# Reading a minibinder interface through its substitutions

An arginine, long, flexible and positively charged, sits beside a leucine in a helix near the start of our target, mixing charge and grease in a small space. The target is a bacterial damage-control phosphatase ARMT1-like metal-binding domain-containing protein, possibly just one domain of it.

Target sequence: MDIQLDCLPCFVQQTLSVLRRVEASEEDKERILRQVLAELSRIDLAQPPPALAQRIHADIRRLCGITDPFAEAKRHDQQLALRLLPQLQQQVEQAAEPLRAAVQLAIAGNSLDHGVYHNLTPEKALAQLQQALNLEIVGDLAHFAAELARARRILFLGDNAGEVVLDTLLLRLLPRERLTYVVRGGPILNDAGLAEAHEAGIADLVAELIDNGDDAPGTLLPRCRPQLRQRFAEADLIIAKGQGNYETLNEQAGNIFFLLRAKCPVVAQLIGCPVGTALLHHRPLPQRP

Starting minibinder, 86 residues: RRDRRRSRRDGRDRNRSEFEEDEEEEEEELEEEIHELLKQFLEALKENGTTDDENVQEIAERLLEAALQLLKLMEELDDEDFYYFF

Modelled complex:
């Protein structure tokens, strides 16, 4: 998916959010903003939004001298999700349709993002996630279930901290020996890395837990390590979490099911759904050459 | 912290509104201005092909000013999150 002009305000807002989290003088903040605007003026729009975000945030981290501006927010979101997990696991196990409940909760895990800034108590967060069990998923769940049953090599592309904890609700319903779970290879926004996935217990639920070797908030295959590209090519079924993976993979070859909430008006319009829709979005396999 | 008892009065008298309501309106106005200025900036780049053009530079300065004003408001409001749309 190529960058649309309407996506660009988000990059400015992301820059402002980082600048609120770092200790920098007003002069330094102005200099960083000028650098971001200069980068926007030189960017080729013929690339997905996560490719632009990768460059901008790498430059911000370098200019601020900071490795991970979101470390504290990620830690909070992980702990909140872990606290809720036992109750949510019981609800999935007791649901009339456990797969539907697990998919609903995996998509709804995005609602925990940056919970410290929303004053989310465990009680409020639990209530929000339980309400997600009443929301419609737009997509063919029966087809998803059939493909899960057939697939011998399932690649699961994770997204954000906290959210990866709720992904375990879905992973527990799948055959461990067929699963590879993937996280980001470096700090980027609130995206999960190996530390977050290990803390969530994912290594016990999958045959393989790897990082993709890249620091984009999506899956830029040419930038990923060879191991990830090999797993992607070999997978019978790919589960891709979040909007950034959709933006980078929606035109890629493969049997890909996207699990996301359409938060961006541009993405919502491209898919043809209202903003806020919980999506199980499938792309059919392309014909083999 | 936001005023829990804040409510909109019948009239549209801004002098009688809470300071928080005025700041929220200013924040929304700045966000819309930034959005529009980014569109103008990219259109001017397409037409002129360089950041050195006087028109492109003028739009960039207006954009920087609006973004810095928004940053100050966001720091004063202390409750915004940016995780837009990746």
């Amino acid at each position: 998916m190529d960058i649309q002009l309407d996506c660009l305000p988000c990059f400015v807002q992301q820059t402002l959010s980082v600048l609120r989290r770092v200790e920098a003088s007003e002069e330094d903040k102005e200099r960083i903003l000028r650098q971001v605007l200069a980068e926007l003026s030189r960017i080729d729009l013929a690339q997905p939004p996560p490719a632009l975000a990768q460059r901008i945030h790498a430059d911000i981290r370098r200019l601020c001298g900071i490795t991970d501006p979101f470390a504290e927010a990620k830690r909070h979101d992980q702990q909140l999700a872990l606290r809720l997990l036992p109750q949510l696991q019981q609800q999935v196990e007791q649901a009339a349709e456990p797969l539907r409940a697990a998919v609903q909760l995996a998509i709804a895990g995005n609602s925990l993002d940056h919970g410290v800034y929303h004053n989310l108590t465990p009680e409020k967060a639990l209530a929000q996630l339980q309400q997600a069990l009443n929301l419609e998923i737009v997509g063919d769940l029966a087809h998803f279930a059939a493909e899960l049953a057939r697939a011998r090599r399932i690649l699961f592309l994770g997204d954000n901290a906290g959210e990866v904890v709720l992904d375990t609700l879905l992973l527990r319903l799948l055959p461990r020996e067929r699963l590879t779970y993937v996280v980001r290879g470096g700090p980027i926004l609130n995206d999960a890395g190996l530390a977050e996935a290990h803390e969530a217990g994912i290594a016990d639920l999958v045959a393989e837990l790897i990082d993709n070797g890249d620091d984009a908030p999506g899956t830029l295959l040419p930038r990923c390590r060879p191991q990830l590209r090999q797993r992607f090519a070999e997978a019978d079924l790919i589960i891709a979490k979040g909007q950034g993976n959709y933006e980078t993979l929606n035109e890629q070859a493969g049997n890909i099911f996207f699990l996301l909430r359409a938060k961006c008006p541009v993405v919502a319009q491209l898919i043809g759904c209202p903003v806020g829709t919980a999506l199980l979005h499938h792309r059919p396999l392309p014909q083999r050459p | 912290r936001r005023d829990r008892r804040r409510s909109r009065r019948d009239g549209r008298d801004r002098n009688r509104s809470e300071f928080e309501e005025d700041e929220e309106e200013e924040e929304e106005e700045l966000e819309e201005e930034i959005h529009e200025l980014l569109k103008q900036f990219l259109e001017a780049l397409k037409e002129n092909g360089t950041t050195d053009d006087e028109n492109v530079q003028e739009i960039a300065e207006r954009l920087l000013e609006a973004a810095l004003q928004l940053l100050k408001l966001m720091e004063e409001l202390d409750d915004e999150d940016f995780y837009y749309f990746f």

All the structures and binding outcomes here are computed, and none is measured. The starting design has no reliably predicted placement on the target. Each step alters the parent, meaning the best design so far, and is compared with it.

## Step 1: Position 39

What follows from K to S at position 39, in the binder's second helix?

Prediction: The variant is expected to be a weaker binder. Neither version docks convincingly, so contacts cannot explain the difference. Serine is less favorable in helices than lysine, which may matter. We keep the starting design.

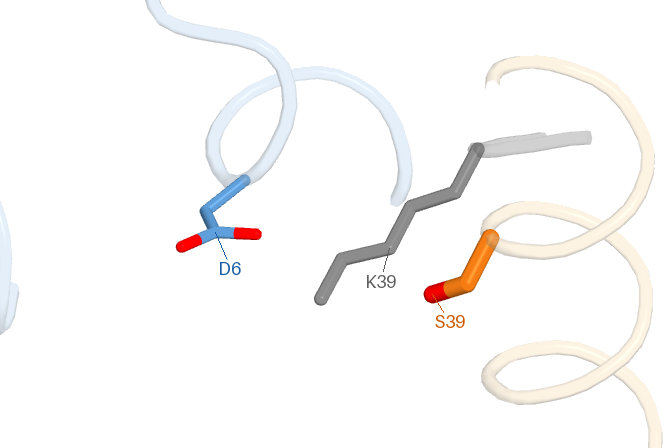
K to S at binder position 39 near target D6, with the old side chain gray, the new one orange and target residues blue. The close-ups each come from a single predicted structure, whose polar contacts are dashed; the description keeps to bonds found in a majority of the models.

## Step 2: Position 64

What does L to V at position 64, in the third helix, do?

Prediction: The modelled interface improves. With leucine there is no dependable pose, whereas V64 settles against target E30 and R34. Both are charged at their tips but have hydrocarbon stems on which a nonpolar group can rest. Perhaps the shorter valine lets the helices approach more comfortably. This variant becomes the parent.

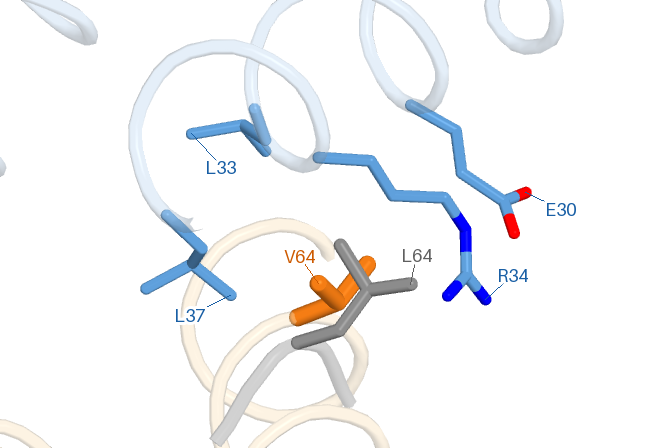
L to V at binder position 64, with target E30, L33, R34 and L37.

## Step 3: Position 71

How does the design fare with L to W at position 71, further along that helix?

Prediction: The substitution is predicted to be severely damaging. Binder L71 nestles among target L16, L19, R20 and K29, and with tryptophan the model no longer places the binder confidently. A rigid double ring is probably too bulky for the space leucine occupies. The parent stays.

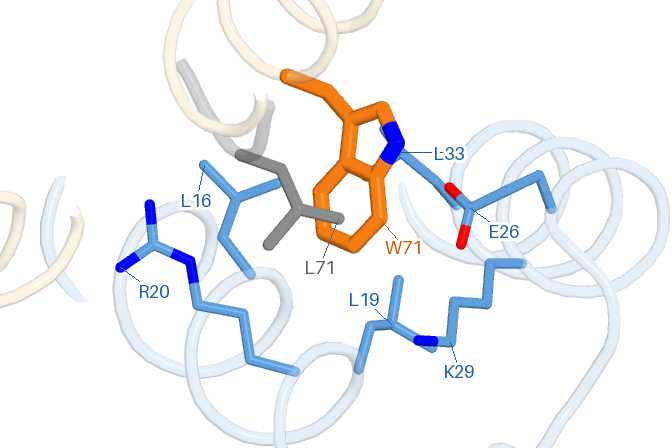
L to W at binder position 71, with target L16, L19, R20, E26, K29 and L33.

## Step 4: Positions 61 and 84

What happens when E to Y at position 61 accompanies Y to K at position 84?

Prediction: The modelled interaction gets much weaker. In the parent, E61 of the third helix forms a salt bridge with target R34, while Y84, in the binder's C-terminal tail, has no lasting contact. The variant has no reliable pose. Neutral tyrosine cannot replace the charge pairing, a plausible cause, but the paired substitutions prevent us from assigning blame. Neither is kept.

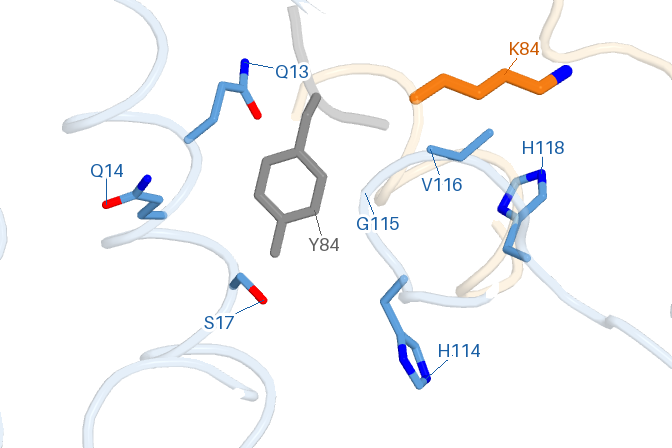
Y to K at binder position 84, with the variant laid onto the parent's pose near target Q13, Q14, S17 and H114.

## Step 5: Position 84

And what of Y to N at position 84, alone?

Prediction: This is expected to hurt. Although Y84 has no steady partner on the target, the asparagine variant loses the confident pose, a result the contacts do not explain. It does warn us against blaming the previous outcome entirely on position 61. We retain Y84.

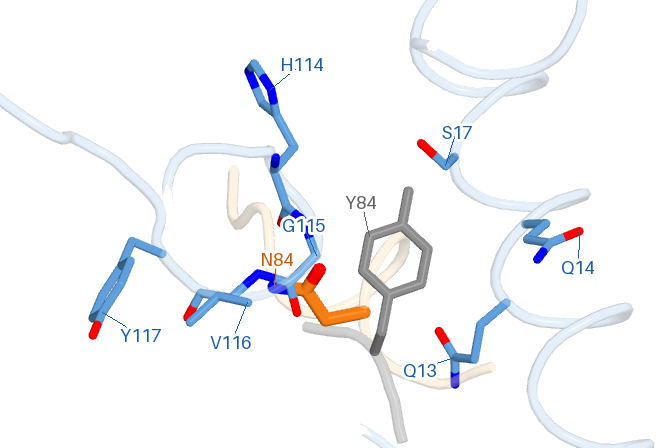
Y to N at binder position 84, with the variant overlaid on the parent's pose near target Q13, Q14, S17 and Y117.

## Step 6: Positions 42 and 68

What comes of L to Y at position 42, in the second helix, with L to M at position 68, in the third?

Prediction: The modelled interaction gets much stronger. Y42 keeps leucine's contacts with target L5 and L8 and also reaches target L45. M68 preserves the packing against target K29, E30 and L33 and adds E26. Elsewhere, binder L38 meets target L8, and binder M74 gains packing on L16 and a backbone hydrogen bond to R20, although L71 loses touch with L16.

A broad ring may cover the leucine patch better, and flexible methionine may fit better among the long charged side chains. Neither substitution is tested alone, so the credit belongs to the pair. Both are carried forward.

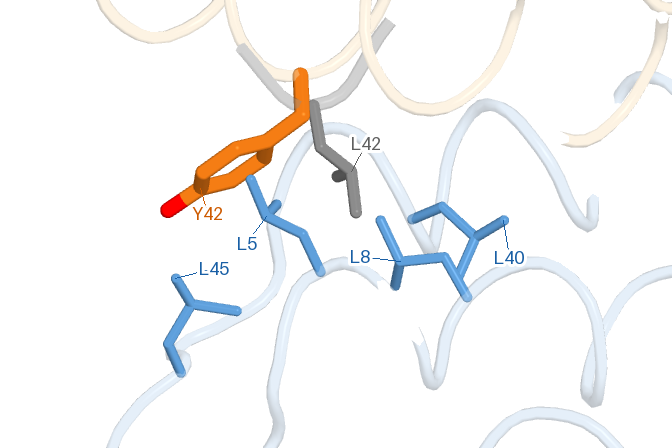
L to Y at binder position 42, with target L5, L8, L40 and L45.

## Step 7: Positions 84 and 86

How does the tail respond to Y to N at position 84 together with F to Y at position 86?

Prediction: The pair is predicted to be tolerated, with no clear gain. Y84 only grazes target K263, whereas N84 hydrogen-bonds to N110, D113, N160 and K263. Y86 retains phenylalanine's packing on target P50, A53, P217 and E247. It gives up C10, F11, Q14 and P49, but gains L189, G244 and a backbone hydrogen bond to N160.

New hydrogen bonds need not bring a net benefit, since polar groups must shed water to form them and the tail may pay for being held still. The parent is unchanged.

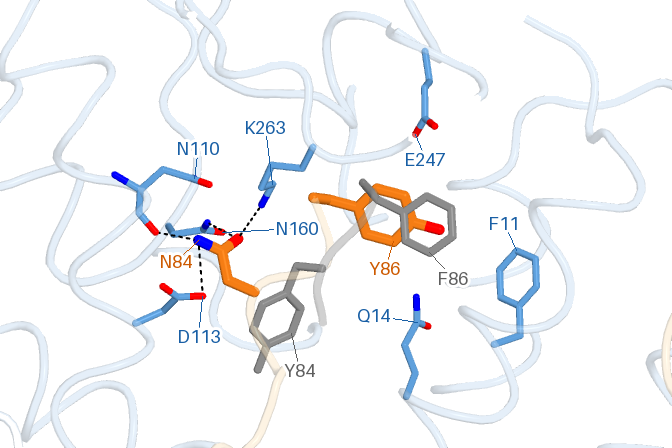
Y to N at binder position 84 and F to Y at position 86, with target F11, Q14, N110, D113, N160, E247 and K263.

## Step 8: Position 71

What is the effect of L to D at position 71?

Prediction: The modelled interface deteriorates. Leucine rests against target L19, R20 and K29. Aspartate touches L16 and K29 and forms salt bridges with R20 and K29, but it loses L19 and lies near the like-charged E26. Binder L70 and M74 also lose target L16, and A67 loses L33.

The new salt bridges apparently cannot offset the repulsion and lost packing. Taken with the tryptophan result, this suggests a site for a medium-sized nonpolar side chain. L71 remains.

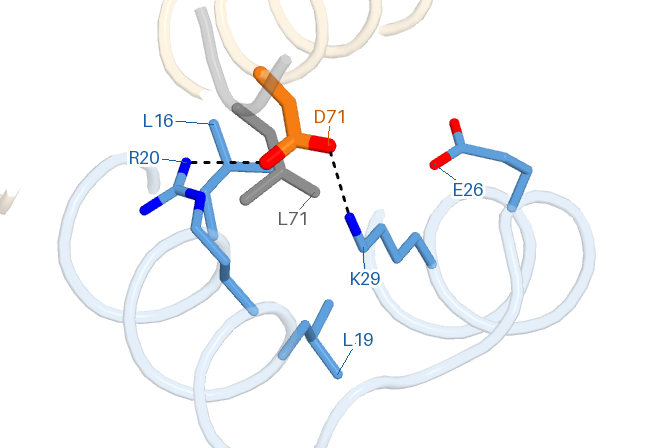
L to D at binder position 71, with target L16, L19, R20, E26 and K29.

## Step 9: Position 41

Where does F to W at position 41, in the second helix, lead?

Prediction: The variant is expected to be a stronger binder. Phenylalanine contacts only target S41, while tryptophan extends across L37 and L40 too. The pose shifts: binder A67 moves from target L33 to L16, E75 packs against R20, and F86 leaves F11 and P49.

Here the larger ring seems to find both room and nonpolar surface to cover, unlike at position 71. W41 joins the parent.

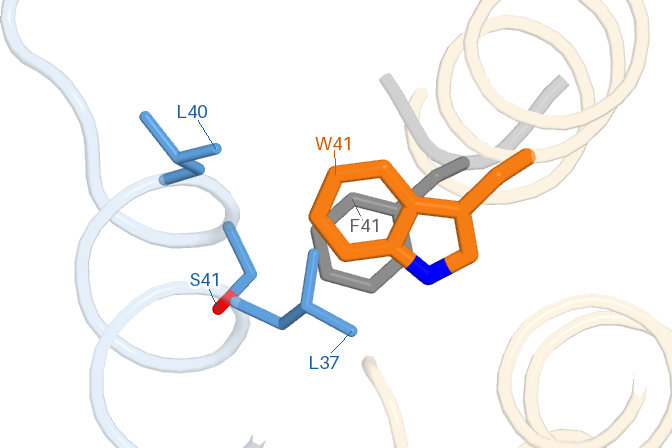
F to W at binder position 41, with target L37, L40 and S41.

## Step 10: Positions 64 and 75

What results from V to I at position 64 plus E to F at position 75, both in the third helix?

Prediction: The modelled interaction gets weaker. I64 keeps target E30 and R34 and adds L33 and L37 as the pose shifts. E75, however, lies against target R20 and forms a salt bridge with K29, whereas F75 merely brushes R20. Losing that bridge may outweigh the added packing, or isoleucine may crowd the interface. We cannot separate these explanations, and both substitutions are dropped.

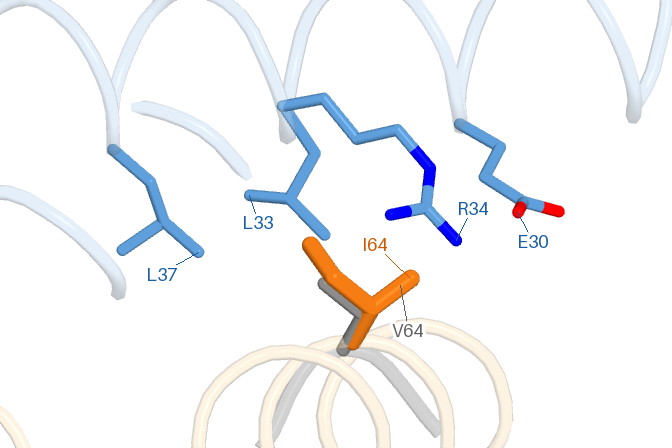
V to I at binder position 64, with target E30, L33, R34 and L37.

## Step 11: Positions 5 and 70

What should we expect from R to T at position 5, in the first helix, and L to I at position 70, in the third?

Prediction: Together they are expected to hurt. Position 5 has no persistent target contact in either form, and position 70 packs against target L16 in both. The pose moves, but these contacts offer no explanation. Both new residues branch near the backbone, which might make their helices less stable. The parent stands.

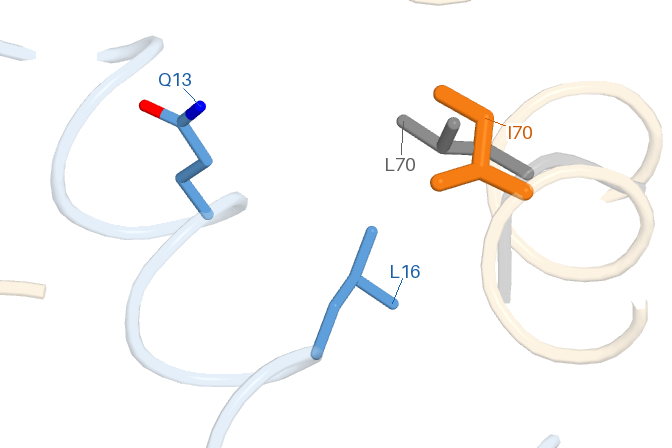
L to I at binder position 70, with target Q13 and L16.

## Step 12: Position 13

What does D to E at position 13, in a binder loop, bring?

Prediction: The expected binding is about the same. Neither acid holds a contact with the target, and the charge is conserved. The pose shifts and binder F85 picks up target F70 and N190, without evident benefit. We keep D13.

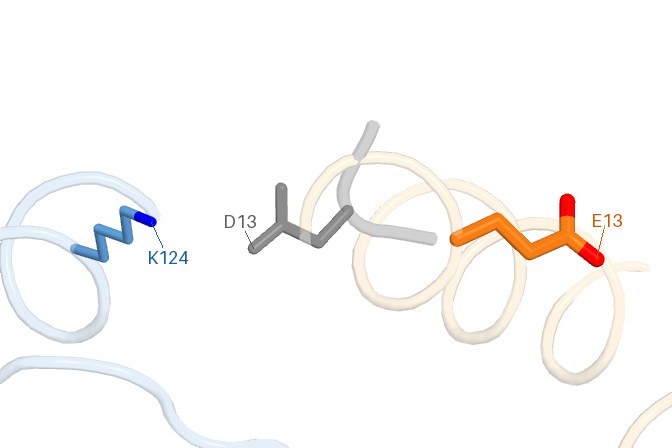
D to E at binder position 13, with target K124.

## Step 13: Position 83

How about Y to F at position 83, in the tail?

Prediction: The substitution is predicted to be tolerated, leaving the interaction essentially level. Y83 has no stable target contact, and F83 only skims target C10 and Q14. The hydroxyl that distinguishes them appears to matter little here. The parent keeps Y83.

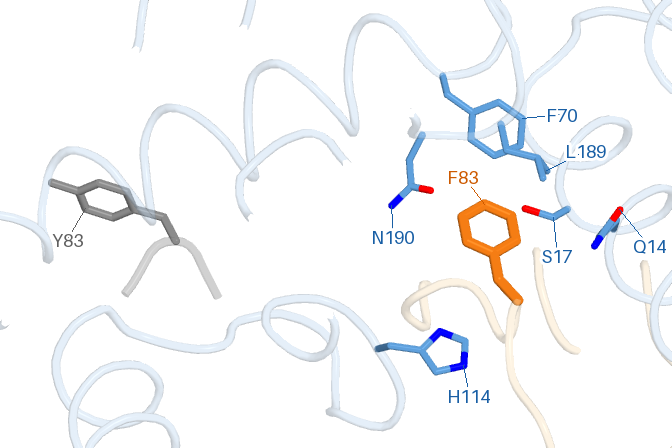
Y to F at binder position 83, with the parent laid onto the new pose near target Q14, S17, F70, H114, L189 and N190.

## Step 14: Position 75

What happens with E to R at position 75?

Prediction: The substitution is predicted to be damaging. Arginine still packs against target R20, but the salt bridge to K29 gives way to neighboring positive charges. The pose shifts, and binder V64 gains target L33. Both replacements tried at position 75 remove the acid, and this isolated one supports the inference that its negative charge matters. E75 stays.

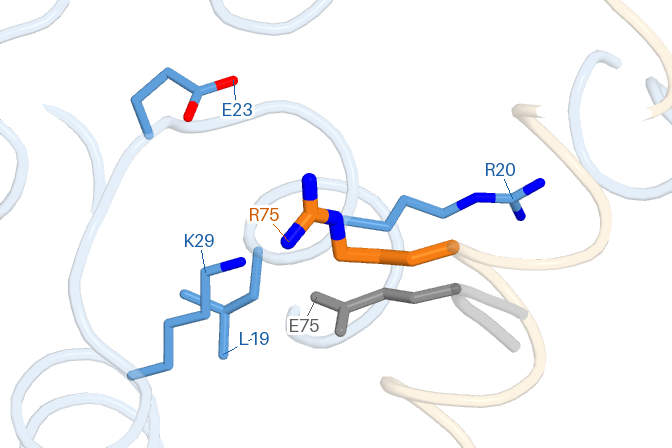
E to R at binder position 75, with target L19, R20, E23 and K29.

## What this target wants

The best design is the one from step 9, carrying F to W at position 41, L to Y at 42, L to V at 64 and L to M at 68. It has a confidently modelled interface and is expected to be a much stronger binder than the start.

Final sequence: RRDRRRSRRDGRDRNRSEFEEDEEEEEEELEEEIHELLKQWYEALKENGTTDDENVQEIAERLVEAAMQLLKLMEELDDEDFYYFF

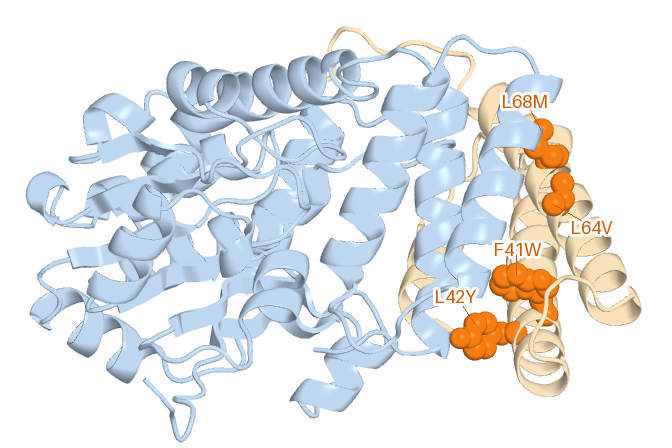
The final complex, with the target pale blue, the binder pale orange and side chains that differ from the start as orange spheres.

The predictions favor two binder helices laid across the target's leucine-rich N-terminal helices. On the binder's second helix, they favor large aromatics: W41 over target L37, L40 and S41, and Y42 against L5, L8 and, in the final model, I43. Binder H35, L38 and L45 extend this face to target P9, V12 and S41.

On the third helix, they favor nonpolar side chains of fitting size: compact V64 against target E30 and R34, flexible M68 among E26, K29, E30 and L33, and L71 among L16, L19, R20 and K29. Binder A67, L70 and M74 gather around target L16, and L63 covers L37. Acids belong at the edges, where binder E61 pairs with target R34, E75 with K29 and D78 with R20.

The predictions argue against a bulky ring or an acid at position 71, a positive charge at 75, and giving up the acids at the edges. Extra contacts from the tail bring no clear predicted gain. What they favor is close nonpolar packing bordered by complementary charge.